Engineer: This site poses a problem of mixed chemistry. Acidic side chains crowd it, lysines sit among them, and small greasy patches lie between. A binder has to answer the charges without burying any unpaired, and still find something to grip. The target is a response regulatory domain-containing protein from the Parcubacteria group, and the binder is a nanobody. Both are numbered sequentially along the chain shown, so the nanobody numbers follow no antibody scheme.

Target sequence: MAYQILLCEDEEFVARSYKRKLELEGFIVHHAHNGQEAIDMIFGSEKFDLVLMDLMMPLKTGFEVLTEVVDSDNESVKKVPIIVASNLGQIADIEEAKKLGAVDFVVKSNISLKELVLKIRQYLPQ
Starting nanobody: DVQLQASGGGSVQAGGSLRLSCVASQNLDTFRYMGWYRQVPGSQRERVALIGFTFTIYAGSVEGRFTISRDNAKNSIYLQMNNLKPEDSAVYYCRARLDEPYWGQGTQVTVSS

Backbone model:
Amino acid sequence: MAYQILLCEDEEFVARSYKRKLELEGFIVHHAHNGQEAIDMIFGSEKFDLVLMDLMMPLKTGFEVLTEVVDSDNESVKKVPIIVASNLGQIADIEEAKKLGAVDFVVKSNISLKELVLKIRQYLPQ
Amino acid sequence: DVQLQASGGGSVQAGGSLRLSCVASQNLDTFRYMGWYRQVPGSQRERVALIGFTFTIYAGSVEGRFTISRDNAKNSIYLQMNNLKPEDSAVYYCRARLDEPYWGQGTQVTVSS
């Protein structure tokens, strides 16, 4: 069974690039275009094996999404690993995302798509 | 156990201002985040504003009018409420999030037209 990835990314070209690379690696990729869609999909009927999420999104930020997950009573939602992928690379942002429950943080300008796939596989059963 | 003491509520006319304060029994750095929530009778508590180390979040209905802030030395967060409207009338609660949520007692805000 192919793993289900939720990609939360508002920039169209970035989203298409990530989605294509992840699909070539055998993932099924679902795309949320903003933080509100991300929340709706995370708490919706579709189950995901991992969430890859930008911090800077319209409507609701990635921090806001993380606070909604932390506040939820739904344990199956809270167990889904969330990797934050953002251009905001300051130590305080990394510590904040992890304090809010993100399992990992990557700075997009510092990581190749190949390296990102390896990071994603780290948090999936292999 | 976490204790939160909220204060600063009161009655004001529309267009007025109030400042709420919440003092925590421990360093703010120990919480994942803190915030203000409000409740009108018959409704669920709604999120008003949250504050972490690098972020603030506001409900759309208060953005531009309310400002959340913190003073780590005083173990306190604040809510500056400007340009108050009658629909802002509610009991306001301070909340701190660790693994479990902790709530302060409410403070009443009443905005008359």

What does the starting interface look like?

Analyst: Structures and outcomes here are both a model's predictions; none of it has been measured. In CDR1, binder D29 and F31 each make a backbone hydrogen bond to target K99, while Y33 lies against T67 and L100 and hydrogen-bonds to D71. Framework R47 pairs with the acids E68 and D71 and hydrogen-bonds to T67. In CDR2, L50 touches T67, F53 reaches E96 through its backbone, T54 meets A92, D93 and E96, F55 covers F63, T67, E96 and L100, and I57 sits on E64. In CDR3, R95 and R97 both form salt bridges with D71.

Engineer: The first step is R32Y + Y33F, in CDR1. R32 only grazes V70, E96, K99 and L100 on the target; Y33 has the contacts you just gave. What happens?

Analyst: The pair scores above the starting design, so both changes are carried forward as the incumbent. Y32 now rests on K99, and F33 touches T67, V70, D71 and L100, without the tyrosine's hydrogen bond to D71. A likely reason is that an aromatic ring suits K99 better than arginine, whose charge matches the lysine's.

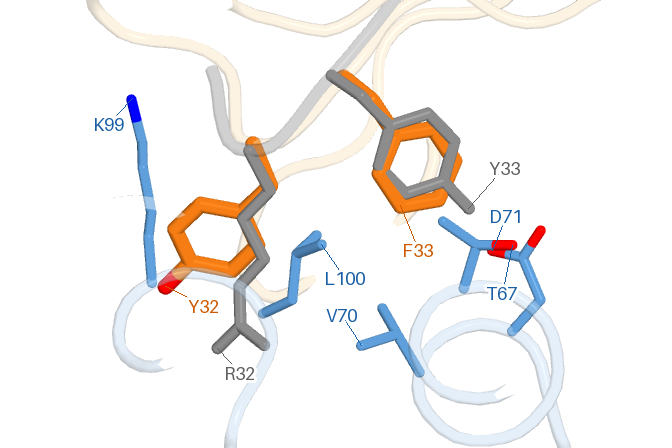
R32Y + Y33F beside target residues T67, V70, D71, K99 and L100, with old side chains gray, new ones orange and the target's blue. Only one of the repeated predictions is pictured each time, with dashes for its possible hydrogen bonds; the text follows the consensus of the predictions, so the two can differ.

Engineer: Next, F31S + R97F. F31 gives the backbone bond to K99. R97, in CDR3, pairs with D71, hydrogen-bonds to the backbone of V70 and lies close to K78, a like charge.

Analyst: This falls far below the incumbent, which stands. The model offers no trustworthy placement for the variant, so there are no new contacts to read. Phenylalanine cannot replace arginine's charge opposite D71, which may be part of the cost, but the two changes are not separated.

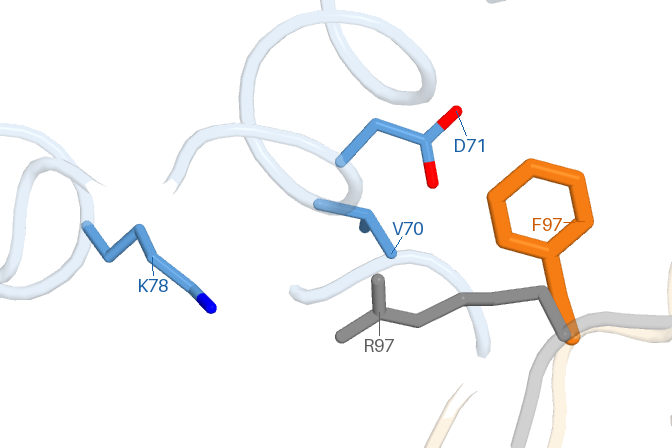
R97F laid onto the earlier design's pose, near target residues V70, D71 and K78.

Engineer: F31D + F33V stays in CDR1. F31 again supplies its backbone bond to K99, and F33 covers T67, V70, D71 and L100.

Analyst: The modelled interface deteriorates badly, and neither change is kept. Here too the pose is too uncertain to interpret. Valine is much smaller than phenylalanine, so lost surface over that patch is a plausible factor; what F31D contributes remains unknown.

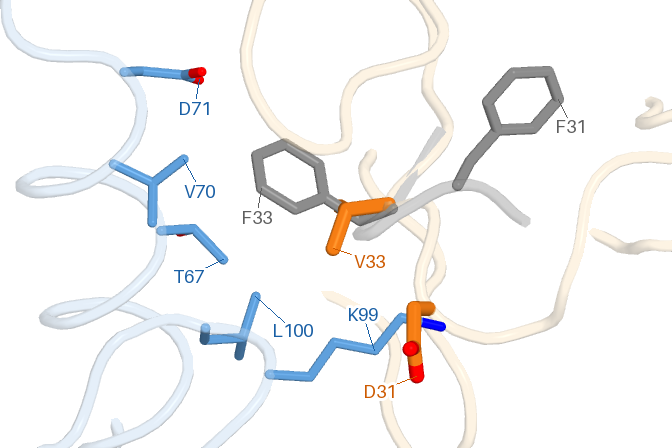
F31D + F33V laid onto the earlier design's pose, with target residues T67, V70, D71, K99 and L100.

Engineer: What about T54R + F55A in CDR2? T54 touches A92 and E96 and hydrogen-bonds to E96 through both backbone and side chain. F55 spreads over F63, T67, E96 and L100.

Analyst: It scores far below the incumbent, with no dependable model of how the variant would sit. Arginine's charge ought to suit acidic E96, so the loss of the large F55 ring is the more natural suspect. That is an inference, since the changes came together.

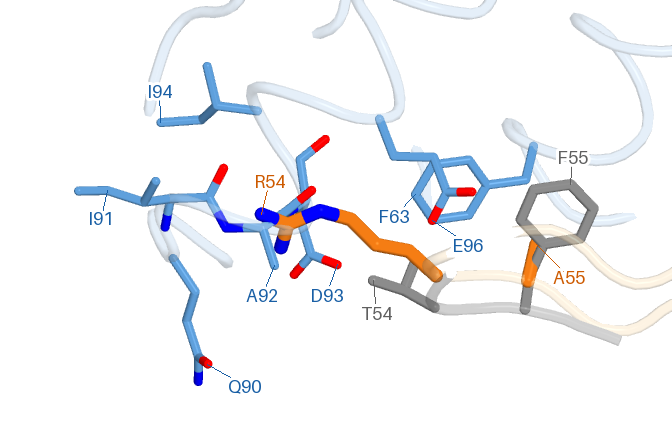
T54R + F55A laid onto the earlier design's pose, around target residues F63, Q90, I91, A92, D93, I94 and E96.

Engineer: D29L + Y32E returns to CDR1. D29 holds K99 by its backbone, and Y32 rests on the same lysine. Glutamate there would at least bring the opposite charge.

Analyst: Even so, the step ends far below the incumbent. L29 keeps the backbone bond, but E32 makes only glancing contact with V70, E96, K99 and L100, and F33 no longer touches V70. Glutamate lacks tyrosine's broad ring, which may matter more here than its charge.

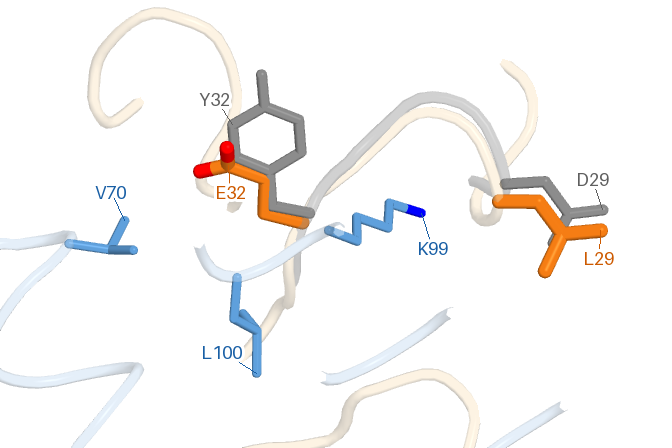
D29L + Y32E, shown with target residues V70, K99 and L100.

Engineer: Then Y32L + F33K. Y32 sits on K99; F33 covers T67, V70, D71 and L100. Could a lysine at 33 pair with D71?

Analyst: The predictions don't favor it: the score drops far below the incumbent's, and the variant's position is unreliable. Both changes remove an aromatic ring, and F33K also sets a charge beside V70 and L100, which is a reasonable explanation but not an isolated one.

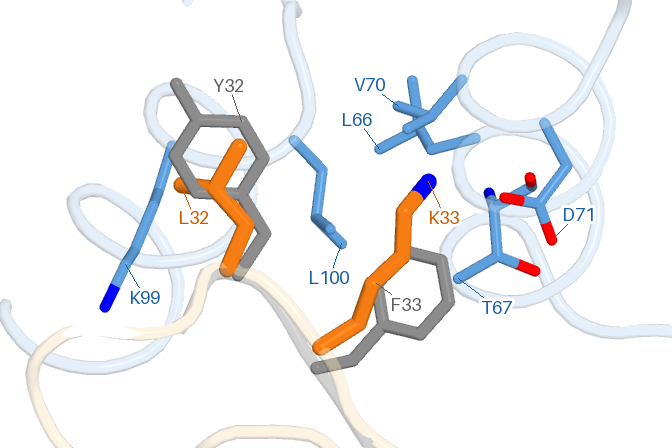
Y32L + F33K laid onto the earlier design's pose, with target residues L66, T67, V70, D71, K99 and L100.

Engineer: D29Y + F33K tries that lysine with a different partner. D29 contributes its backbone bond to K99, and F33 the same four contacts as before.

Analyst: Again the result is far below the incumbent, and no pose can be trusted. F33K has now done badly beside two different partners. That deepens the suspicion that a charged, non-aromatic side chain suits this patch poorly, though D29Y may add to the damage.

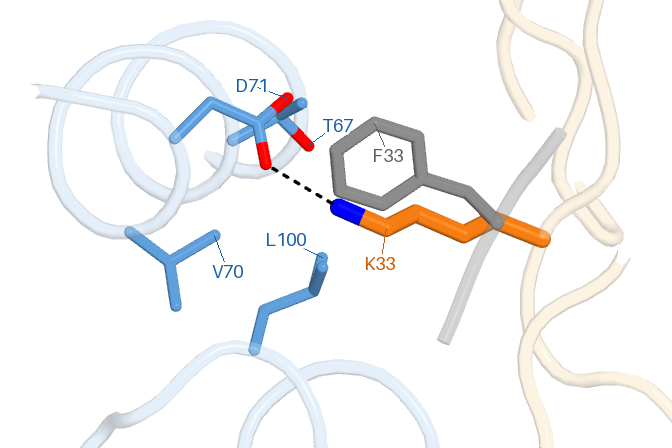
F33K near target residues T67, V70, D71 and L100.

Engineer: In CDR2, F53N + I57H. F53 bonds to E96 through its backbone, and I57 lies against E64.

Analyst: The modelled interface deteriorates sharply, so F53 and I57 both remain. The prediction doesn't settle on a binding mode. Without reliable contacts, the cause stays open, and so does the share each change has in it.

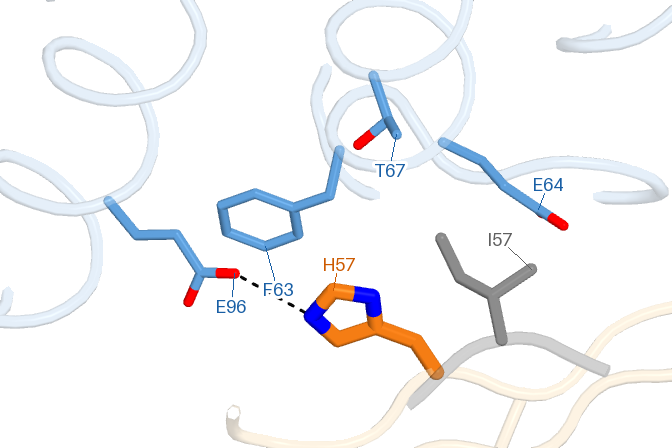
I57H with target residues F63, E64, T67 and E96.

Engineer: F53Y + R97M joins CDR2 to CDR3. F53 has its backbone bond to E96; R97 has its salt bridge to D71 and its bond to the V70 backbone.

Analyst: This too lands far below the incumbent. Y53 keeps the backbone bond and gains contact with A92, but M97 merely brushes V70 and D71, and R47 loses its hydrogen bond to T67. Uncharged methionine cannot make the salt bridge to D71, a likely contributor to the loss.

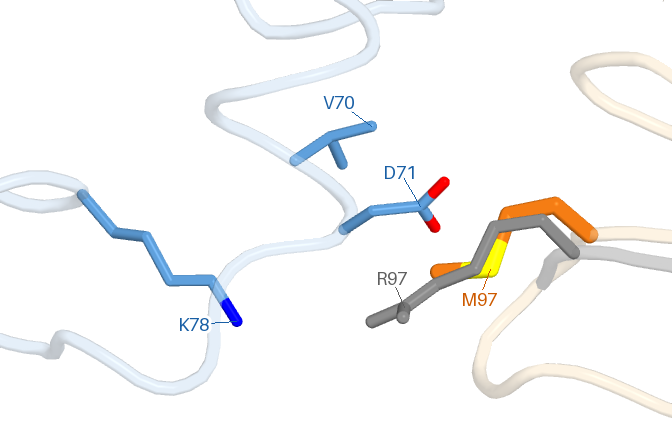
R97M with target residues V70, D71 and K78.

Engineer: Now F53H + R95K. F53 is the same backbone anchor to E96, and R95 forms a salt bridge with D71.

Analyst: The score is level with the incumbent's, so the incumbent stays. H53 keeps the backbone bond and also lies against E96, while K95 preserves the salt bridge. Lysine carries the same positive charge as arginine, which probably explains why that contact survives.

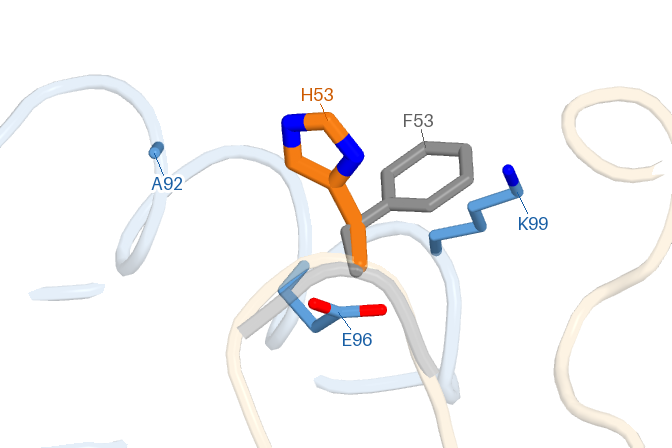
F53H with target residues A92, E96 and K99.

Engineer: F33K comes up once more, now with G52S. F33 still covers T67, V70, D71 and L100; G52, in CDR2, has only slight contact with E96.

Analyst: The pair scores far below the incumbent, and its pose can't be relied on. Three different partners have now accompanied F33K, each time with a large predicted loss. The lysine's charge against the greasy part of the patch remains the likeliest common thread, while G52S is untested by itself.

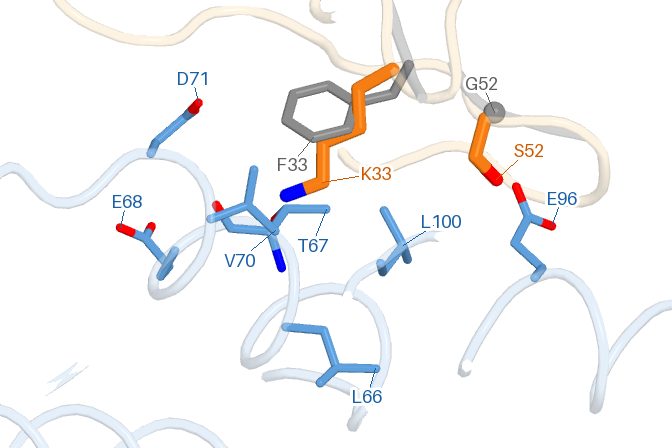
F33K + G52S laid onto the earlier design's pose, among target residues L66, T67, E68, V70, D71, E96 and L100.

Engineer: F33Y + L50I would restore the original tyrosine. F33 has its four contacts, and L50 touches T67.

Analyst: It scores plainly below the incumbent, though the drop is smaller than most so far. Y33 regains the hydrogen bond to D71 and touches T67 and L100, but I50 has no lasting contact with the target, and F31 loses its backbone bond to K99. The regained polar contact apparently doesn't repay those losses.

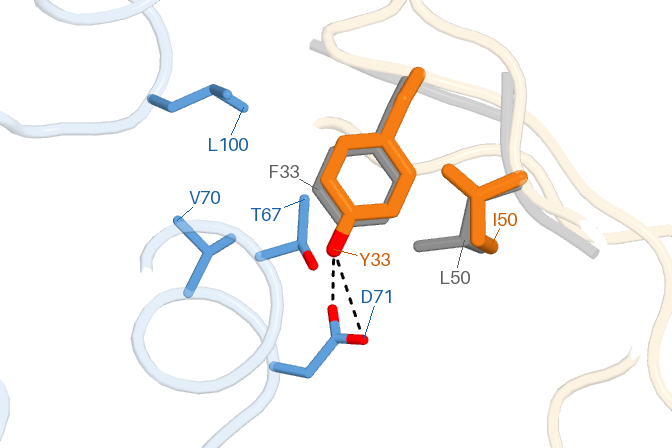
F33Y + L50I with target residues T67, V70, D71 and L100.

Engineer: F33M + G52H keeps position 33 greasy but removes the ring. G52 barely meets E96, as before.

Analyst: The modelled interface deteriorates by a wide margin, without a credible pose. Methionine is hydrophobic, so greasiness alone may not be enough at 33; an aromatic ring may be what counts. G52H could equally be responsible.

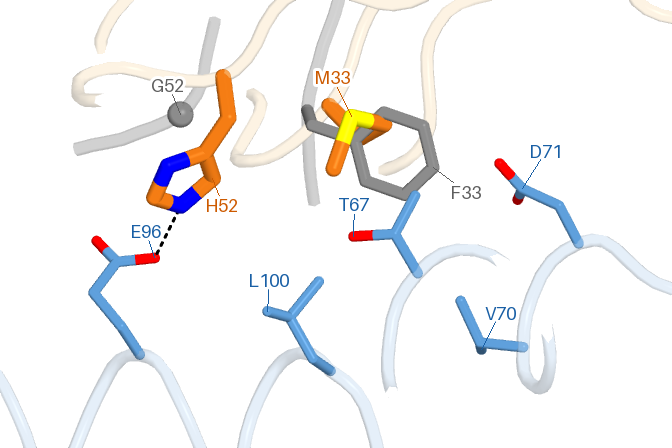
F33M + G52H with target residues T67, V70, D71, E96 and L100.

Engineer: L50I + I57P stays within CDR2. L50 touches T67, and I57 lies on E64.

Analyst: Far below the incumbent again, and the model can't place the variant with confidence. Proline stiffens the backbone, so it may disturb the loop, whereas leucine to isoleucine is a gentler swap. The pair doesn't prove which one matters.

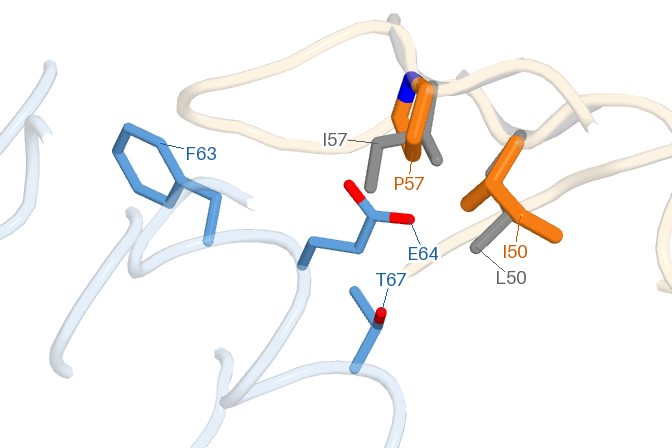
L50I + I57P laid onto the earlier design's pose, with target residues F63, E64 and T67.

Engineer: Y32E + T54G brings back glutamate at 32. Y32 rests on K99; T54 touches A92 and E96 and hydrogen-bonds to E96 by backbone and side chain.

Analyst: The step scores far below the incumbent, and where the variant sits is unclear. Glycine has no side chain to hydrogen-bond with E96, and glutamate again gives up the ring over K99. Either could contribute.

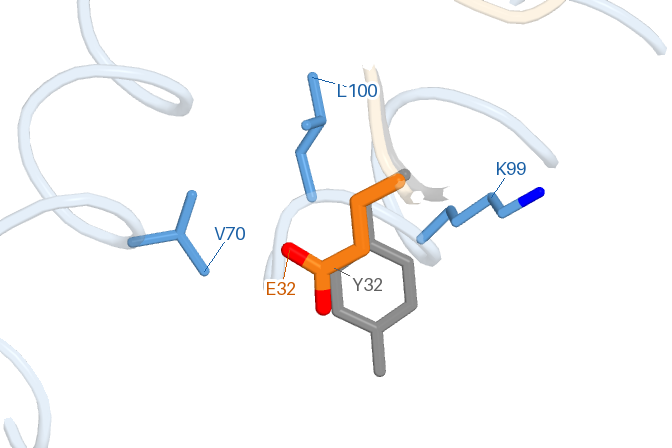
Y32E with target residues V70, K99 and L100.

Engineer: G52H + R95K pairs a histidine at 52 with the lysine seen earlier. G52 hardly touches E96, and R95 bridges to D71.

Analyst: This one is also far below the incumbent. H52 gains a hydrogen bond and close contact with E96, K95 keeps its salt bridge, and F55 reaches E64. But the whole pose shifts: D29 and F31 lose their backbone bonds to K99, and R47 loses T67. Histidine's bulk in place of glycine may force that shift, especially as R95K costs nothing visible beside F53H.

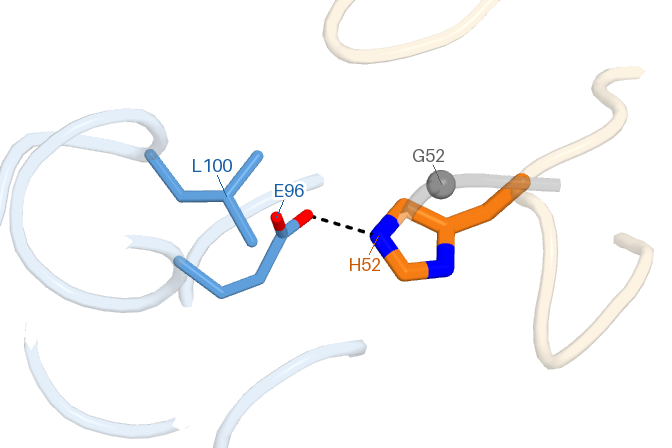
G52H with target residues E96 and L100.

Engineer: F53L + E100R next. F53 holds E96 by its backbone; E100, in CDR3, has no lasting contact with the target.

Analyst: The pair scores above the incumbent and replaces it, both changes included. L53 keeps the backbone bond and now lies against E96, and Y32 adds V70. R47 fares less well, losing T67 and its salt bridge to D71 and coming close to K60. R100 touches nothing steadily, though swapping a negative charge for a positive one may suit so acidic a target.

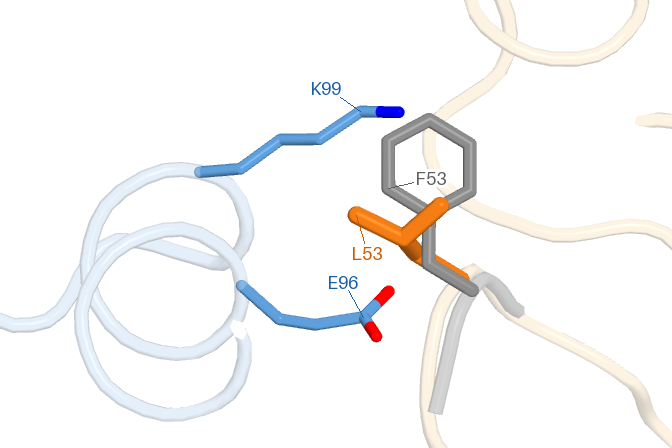
F53L with target residues E96 and K99.

Engineer: From there, L53I + L98G. L53 has its backbone bond to E96 and lies against it; L98, in CDR3, makes no steady contact.

Analyst: The modelled interface improves again, and both changes join the incumbent. I53 repeats L53's contacts, G98 still touches nothing steadily, and F33 actually loses L100. The contacts don't explain the gain, so neither change can be credited alone.

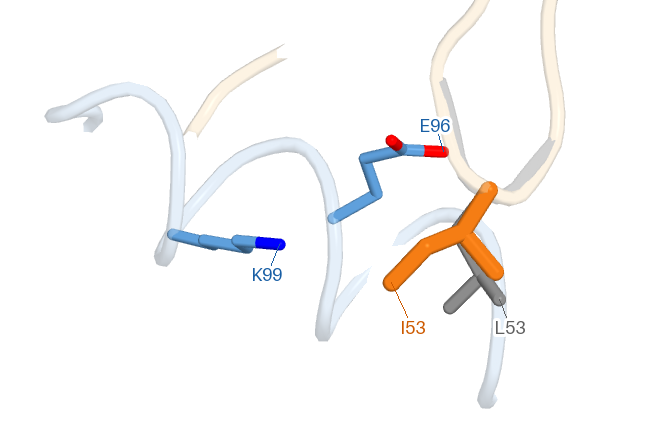
L53I with target residues E96 and K99.

Engineer: Which design stands as the best overall, and how does it compare with the start?

Analyst: The design from that step, carrying R32Y, Y33F, F53I, L98G and E100R. It scores far above the starting nanobody, with a confidently modelled interface, though whether it truly binds is unknown.

Best design: DVQLQASGGGSVQAGGSLRLSCVASQNLDTFYFMGWYRQVPGSQRERVALIGITFTIYAGSVEGRFTISRDNAKNSIYLQMNNLKPEDSAVYYCRARGDRPYWGQGTQVTVSS

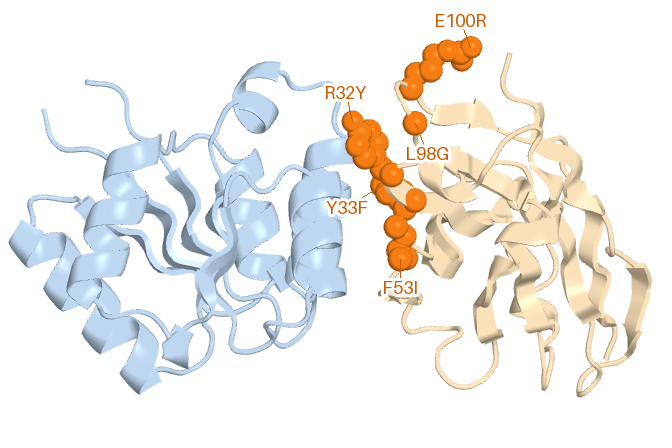
The whole complex, target pale blue and binder pale orange, with side chains that differ from the start as orange spheres.

Engineer: What, then, does this target want from a binder?

Analyst: In CDR1, the predictions favor aromatic rings at 32 and 33: tyrosine over K99, and phenylalanine against T67, V70 and D71. Lysine at 33 fails in every pairing; valine, methionine and a return to tyrosine also score lower, always with a partner change. Glutamate or leucine at 32 looks unpromising with the same caveat. D29 and F31 hold K99 through their backbones, so their side chains matter less directly, yet every pair that alters them scores far lower.

In CDR3, keep positive charge facing D71. Lysine seems able to stand in for arginine at 95, but phenylalanine and methionine at 97 both accompany large losses. Framework R47, never changed, answers E64 and E68 in the best design.

In CDR2, position 53 is the forgiving one: its backbone bond to E96 survives tyrosine, histidine, leucine and isoleucine, and the two aliphatic residues appear in the steps that gain. Around it, the predictions favor keeping small, polar T54 by E96, the broad F55 ring over F63 and L100, greasy I57 on E64, L50 by T67, and glycine at 52, where histidine comes with large losses twice. The gains that include E100R and L98G lack a contact-based explanation, so treat those two as promising but unproven.